Side-chain substitutions in an antibody Fv against ribosomal protein bS6

The target was small ribosomal subunit protein bS6 from Legionella pneumophila.

Target sequence: MRHYEIMFLVHPDQSEQVPGMVERYEGIITKHNGKIHRKEDLGRRQLAYSINKVHKAHYILMNVECNLDALNEIKNAFKFNDAILRHLITVQKQAITTESVLMKKEKETKVA

Starting Fv, numbered sequentially along each chain: VH: QVQLVQSGAEVKKPGASVKVSCKASGYTSSAVGDEWVRQAPRQGLEWMGEINSFEEGPRLNQKFKDRVTMTRDTSTSTVYMELSSLRSEDTAVYYCARYIVTDLEYYWGQGTLVTVSS VL: DIVMTQTPLSLSVTPGQPASISCRSSQSLVDDDGDSFLYWYLHKPGQPPQLLIYEASNRYSGVPDRFSGSGSGTDFTLKISRVEAEDVGVYYCMQTFSDPHTFGGGTKVEIK

Predicted structure:
Amino acid sequence: MRHYEIMFLVHPDQSEQVPGMVERYEGIITKHNGKIHRKEDLGRRQLAYSINKVHKAHYILMNVECNLDALNEIKNAFKFNDAILRHLITVQKQAITTESVLMKKEKETKVA
Amino acid sequence: QVQLVQSGAEVKKPGASVKVSCKASGYTSSAVGDEWVRQAPRQGLEWMGEINSFEEGPRLNQKFKDRVTMTRDTSTSTVYMELSSLRSEDTAVYYCARYIVTDLEYYWGQGTLVTVSS
Amino acid sequence: DIVMTQTPLSLSVTPGQPASISCRSSQSLVDDDGDSFLYWYLHKPGQPPQLLIYEASNRYSGVPDRFSGSGSGTDFTLKISRVEAEDVGVYYCMQTFSDPHTFGGGTKVEIK
């Protein structure tokens, strides 16, 4: 079991499908006896550049603890989901459970 | 605290190349984007391009055609911009900037003066 | 390339008085969702540029609330409700709607 940080970018036209995608990817983690330590829906945000005339993406951040089998299954799920524009998976030294700065700033702006 | 430290000032002759480095410290995420912006004397800011964690290669301003390259070394948290076939109009201060996607934080390097003279 | 035109080229302001800077783009910077790809920067002498406003109207972290951005389409405005001595520098608008990203020509703000 290792700690991973997963960020994936969903096509904005598929934002309504994001809860189902997250549930499916969580199911892959738990199926392999992994744990989800942080899960954040960061909403639609501007891309640094347009991808096929798409200037925004729906950002999801997950910090998970899982084995390689779970990770490979998630990578394969990303590969076959046309709504996933990009993803980044990085190894982490420990579980990350605290709210990201991006999520904190999002909440502060909405409250004001 | 994130800091971006750029390599020192350089003096080059026309036709030479320059490679400017930008090293980041003090952050915990690898979800980043780096861009390069320059300012020539008595001129405004000019975007040169971007390299980010989500893409295989950089996106470059076509004004520079094949003269500019950007690379990233994740093991040292360093980004490089190389400009070749230097001309006198390339004399400028070159800035790197980094955004950290998960934090919505933007950081700027101190700038690197490149002087092209014969 | 998208051309960004700023007015005025320079502005001399008595401390405590308001200032307004205009930025006009050669084409719309607004996507199908109504979001703007327009940024405002302040470049002080001897310092790197600093971000003030992102997505036309959102203040960046740590930016005083005397700064505000507005506008849509091709017309954008930066307002400073009460200019202070620390606000001296050159203000730039920048678009990220298409590559290459382009800046306006700058507006120099001085204190009288």

All structures and outcomes here came from computation, not from an assay.

1. Binding to the target under heavy-chain N52Y + S53G was predicted to be impaired, and the starting Fv remained the parent sequence, the best design so far. In CDR-H2, Asn52 had only grazed target Tyr49, and Ser53 target Leu88. The variant could not be placed reliably on the target, so its contacts were unknown. A bulky tyrosine may have crowded the site, or glycine may have loosened the loop, but the two effects could not be separated.

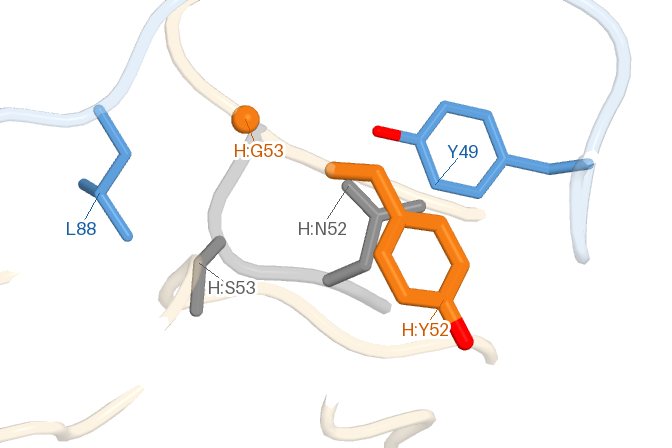
Heavy-chain N52Y + S53G beside target Tyr49 and Leu88, with old side chains in gray, new ones in orange and target residues in blue. Only one of the repeated predictions is pictured each time, with dashes for its possible hydrogen bonds; the text goes by what most predictions agree on, which may be fewer bonds.

2. Following heavy-chain E55W + light-chain F37Q, the target was expected to be bound less well than by the parent sequence, and both substitutions were dropped. Heavy-chain Glu55 had formed a salt bridge with target Arg86, while light-chain Phe37 had rested against target Gln46, His55 and Lys56. No dependable binding geometry emerged for the variant. It lacked both a complementary charge and a broad aromatic face at those sites, and either loss could have accounted for the result.

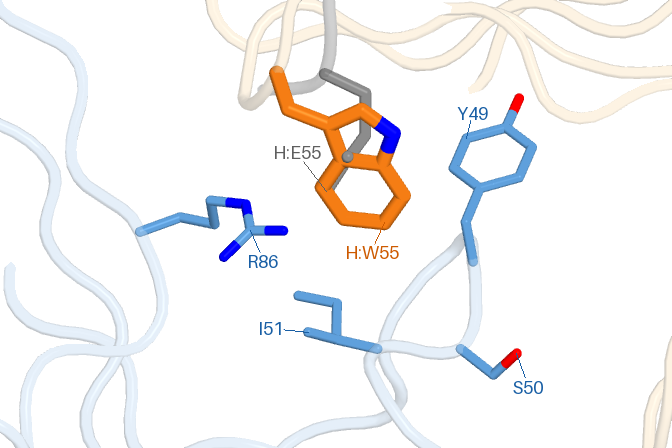
Heavy-chain E55W with target Tyr49, Ser50, Ile51 and Arg86.

3. Heavy-chain S53R + light-chain D35L was expected to weaken the complex and was not retained. Heavy-chain Ser53 had lain at the edge of target Leu88, and light-chain Asp35 had pressed against target Lys56 in a salt bridge. The new contacts were uncertain. Leucine cannot pair with a lysine's charge, and a long, charged arginine probably suited the neighborhood of target Leu88 poorly, though neither substitution was tested alone.

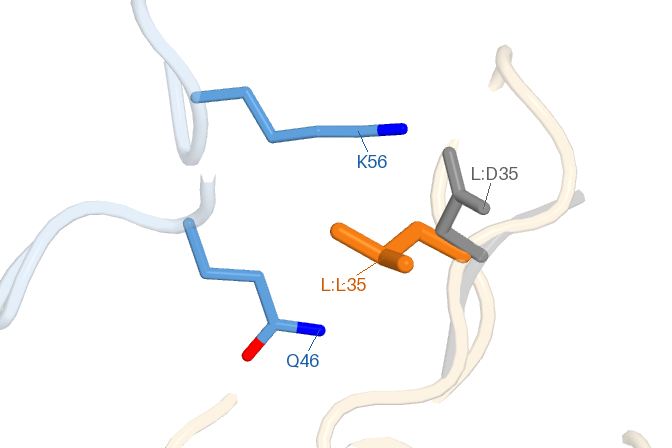
Light-chain D35L laid onto the pose of the parent sequence, with target Gln46 and Lys56.

4. Heavy-chain T28H rendered the modelled binder less sticky toward the target, so threonine stayed. This CDR-H1 residue had made only glancing contact with target Gln92, yet the histidine variant had no well-defined position on the target. The contacts did not explain the loss.

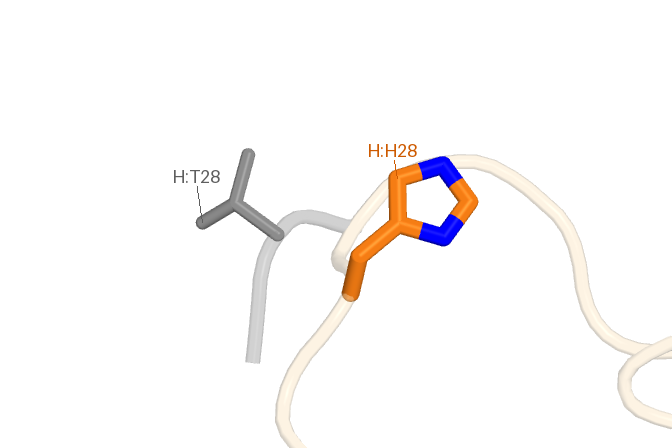
Heavy-chain T28H laid onto the pose of the parent sequence, with no target residue near enough to be drawn.

5. The affinity of the light-chain D33I variant was estimated to be lower than that of the parent sequence, which was kept. Asp33, in CDR-L1, had formed salt bridges with both Arg44 and Lys56 of the target. The variant gave no trustworthy pose, but isoleucine could have made neither bridge. This basic patch appeared to favor a carboxylate over a hydrocarbon side chain.

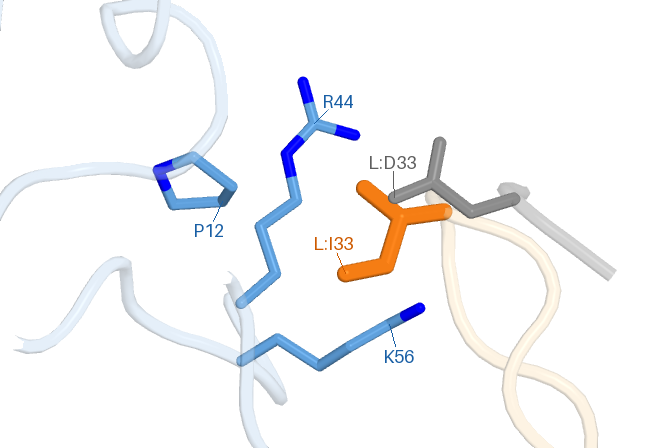
Light-chain D33I laid onto the pose of the parent sequence, with target Pro12, Arg44 and Lys56.

6. Heavy-chain G33T + light-chain F97W was predicted to strengthen binding, and the variant became the parent sequence. In CDR-L3, Phe97 had leaned on target His55; tryptophan kept that contact and added a backbone hydrogen bond to the same residue. In CDR-H1, Gly33 had had no steady partner, whereas threonine brushed target Ala48. Heavy-chain Ala31 also settled against target Met7, and heavy-chain Ser53 against target Leu88. A larger ring or a less flexible loop may have seated the Fv more closely, but neither substitution could be credited alone.

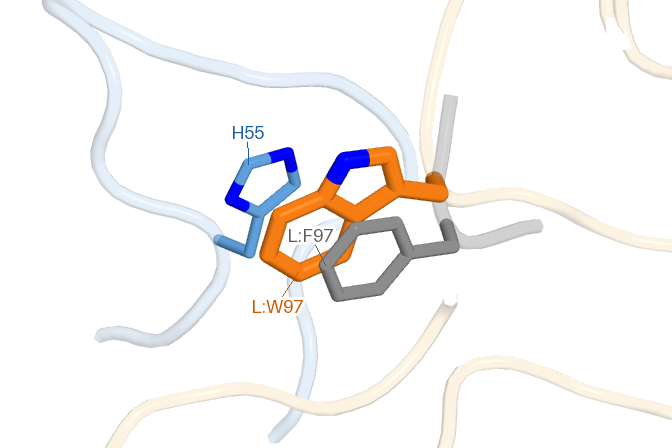
Light-chain F97W with target His55.

7. Predicted binding under light-chain F37Y was preserved, and without a gain the parent sequence kept phenylalanine. Both rings lay against target Gln46 and His55, and tyrosine added a hydrogen bond to the backbone of that histidine. The new bond may only have repaid the cost of removing water from the hydroxyl, leaving the ring as the useful feature of this CDR-L1 position.

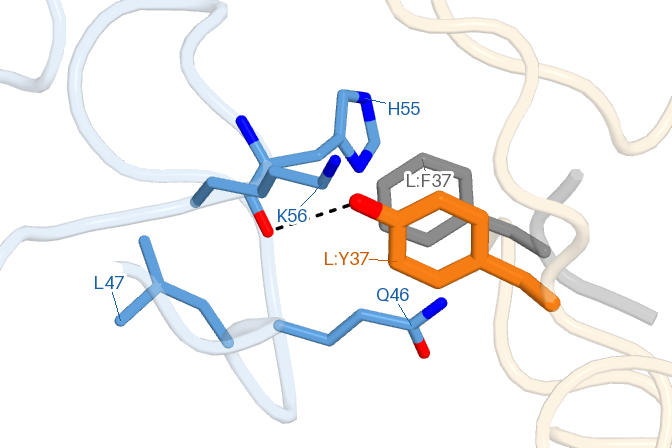
Light-chain F37Y with target Gln46, Leu47, His55 and Lys56.

8. Following heavy-chain S53I, the target was predicted to be bound far less well than by the parent sequence, and the substitution was discarded. Serine had fitted against target Leu88, while the isoleucine variant could not be positioned with confidence. Although a leucine might seem to invite a hydrophobic partner, there may have been too little room for this larger side chain.

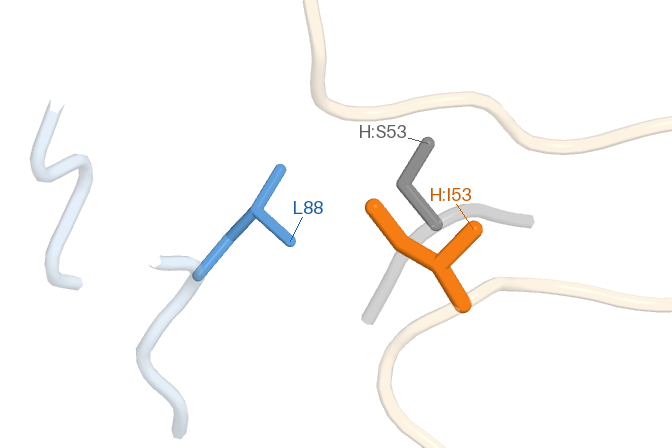
Heavy-chain S53I with target Leu88.

9. Heavy-chain S53M was expected to weaken the complex greatly, and serine again stayed. The contact with target Leu88 gave way to an unresolved binding arrangement. Methionine is unbranched and flexible, so its similar result suggested that size or loss of the hydroxyl, more than branching, had also counted against isoleucine.

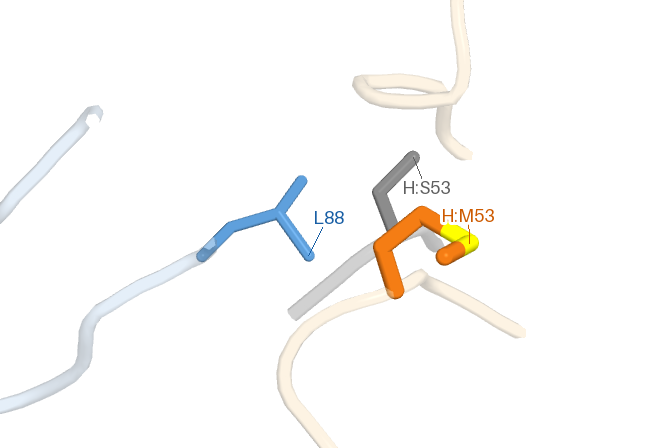
Heavy-chain S53M with target Leu88.

10. Light-chain D35N + Y39L made the binder less sticky in the prediction and was not carried forward. Light-chain Asp35 had been salt-bridged to target Lys56; the neutral asparagine instead touched and hydrogen-bonded to target Gln46. Light-chain Tyr39 had hydrogen-bonded to that glutamine, whereas leucine met target Tyr49. The pose shifted, and heavy-chain Phe54, Val101 and Asp103 lost contact with target His87, Met7 and Val101, respectively. One or both of the original polar contacts probably helped orient the whole Fv.

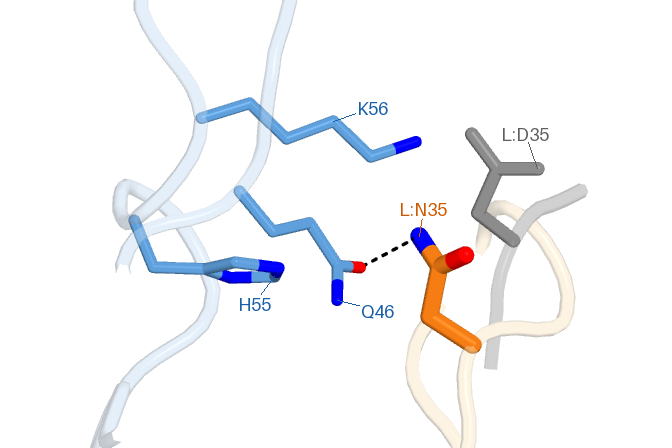
Light-chain D35N with target Gln46, His55 and Lys56.

11. The affinity of the heavy-chain E55D + light-chain T96K variant was estimated to fall below that of the parent sequence, which stood. Heavy-chain Glu55 had lain against target Tyr49 and Arg86, with a hydrogen bond to the first and a salt bridge to the second. The shorter aspartate kept the bridge and the tyrosine contact, but lost the hydrogen bond and the close fit to the arginine. Light-chain position 96 exchanged a faint contact with target Gln46 for one with target His55. Heavy-chain Leu104 reached target Lys105, but heavy-chain Ala31 and Asp103 parted from target Met7 and Val101. The acid's shorter reach may have mattered, as may the added lysine near a basic surface.

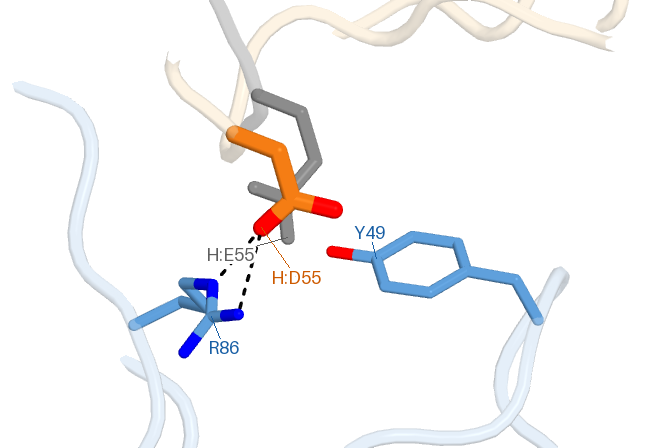
Heavy-chain E55D with target Tyr49 and Arg86.

12. Heavy-chain L104D was predicted to strengthen binding and entered the parent sequence. This CDR-H3 leucine had simply rested on target Leu102. Aspartate maintained that contact while adding a salt bridge with target Arg45 and a backbone hydrogen bond to target Lys105. Heavy-chain Ser29 and Tyr99 gained hydrogen bonds to target Glu5 and Arg45, respectively, although heavy-chain Asp103 left target Val101. A position that had looked hydrophobic apparently benefited from pairing with a nearby charge.

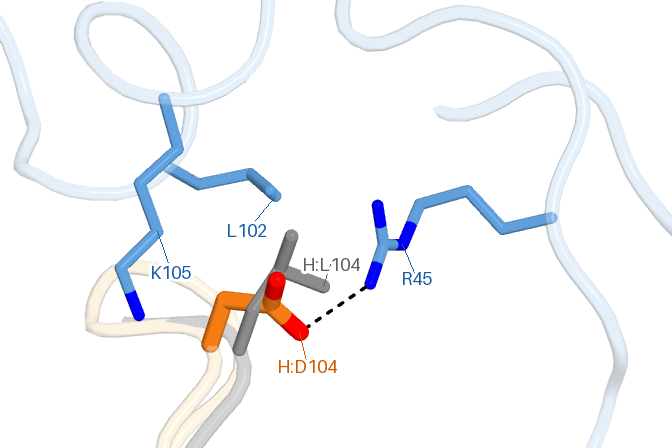
Heavy-chain L104D with target Arg45, Leu102 and Lys105.

13. Computed binding under heavy-chain D104L + light-chain T96Y was severely impaired, and the parent sequence was left as it was. The restored leucine touched target Leu102 but gave up the bonds to target Arg45 and Lys105. The hydrogen bonds from heavy-chain Ser29 and Tyr99 disappeared, as did one between the backbones of heavy-chain Thr102 and target Val101. Light-chain Tyr96 lay against and hydrogen-bonded to target Gln46, which threonine had only skimmed, but this did not compensate. Losing the aspartate probably explained part of the decline, and the tyrosine may have added to it.

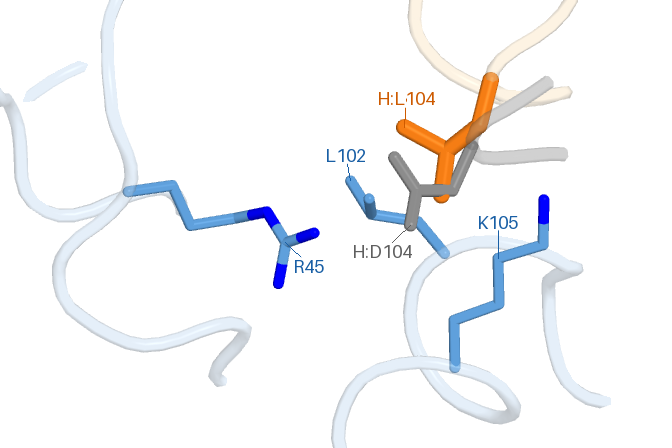
Heavy-chain D104L with target Arg45, Leu102 and Lys105.

14. Following heavy-chain D103Y, the target was expected to be bound better than by the parent sequence, and the substitution was adopted. Tyrosine preserved the backbone hydrogen bond to target Lys105 and recovered the contact with target Val101, though heavy-chain Tyr99 lost its hydrogen bond to target Arg45. An aromatic ring plausibly covered the nonpolar valine better than a carboxylate could, and the backbone bond did not require an acidic side chain.

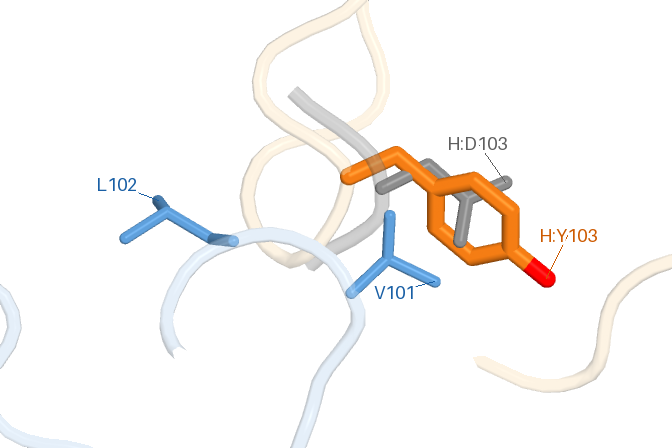
Heavy-chain D103Y with target Val101 and Leu102.

15. The affinity of the heavy-chain S53T variant was estimated to be close to that of the parent sequence, so serine was retained. Both residues sat against target Leu88. Threonine is branched like isoleucine but is smaller and keeps a hydroxyl, which supported the inference that this position suited a compact, polar side chain.

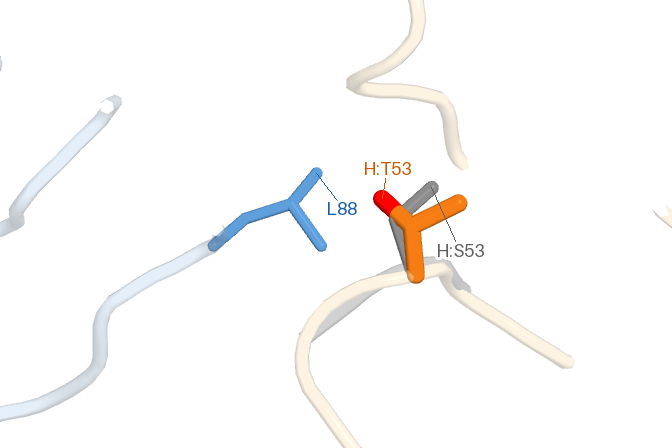
Heavy-chain S53T with target Leu88.

The best design overall was variant 14, which carried heavy-chain G33T + D103Y + L104D and light-chain F97W. It was predicted to bind far better than the starting Fv, and its interface was modelled with confidence.

Final Fv: VH: QVQLVQSGAEVKKPGASVKVSCKASGYTSSAVTDEWVRQAPRQGLEWMGEINSFEEGPRLNQKFKDRVTMTRDTSTSTVYMELSSLRSEDTAVYYCARYIVTYDEYYWGQGTLVTVSS VL: DIVMTQTPLSLSVTPGQPASISCRSSQSLVDDDGDSFLYWYLHKPGQPPQLLIYEASNRYSGVPDRFSGSGSGTDFTLKISRVEAEDVGVYYCMQTWSDPHTFGGGTKVEIK

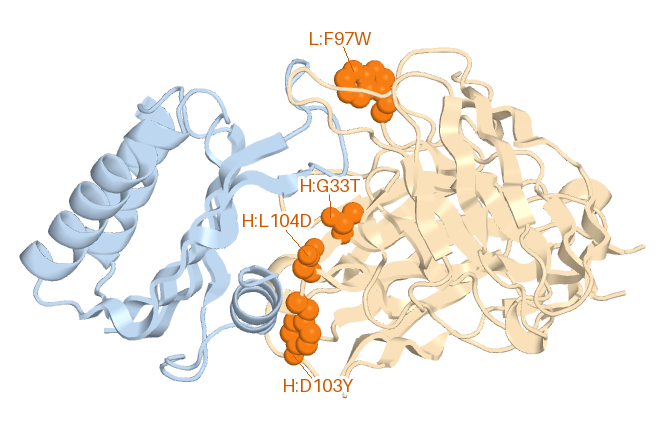
The whole final complex, with the target in pale blue, the binder in pale orange and side chains that differ from the start as orange spheres.

The predictions favored a binder that met the target's basic residues with acids. Light-chain Asp31, Asp33 and Asp35 gathered around target Lys56, with Asp33 also reaching target Arg44. Heavy-chain Glu55, Asp104 and Glu105 paired with target Arg86, Arg45 and Lys105, respectively. Aromatic rings supplied much of the packing: heavy-chain Phe54 on the target strands around Leu9 and Leu88, heavy-chain Tyr103 on target Val101, and light-chain Trp97 and either Phe37 or Tyr37 on target His55. Light-chain Tyr39 offered a hydrogen bond to target Gln46, and heavy-chain Thr33, which arrived together with the tryptophan, lay against target Ala48.

At heavy-chain position 53, the predictions favored serine or threonine and ran strongly against larger hydrophobic residues. They also disfavored histidine at heavy-chain position 28 and every variant that replaced a salt-bridging acid with an uncharged residue, although only light-chain D33I tested such a loss alone.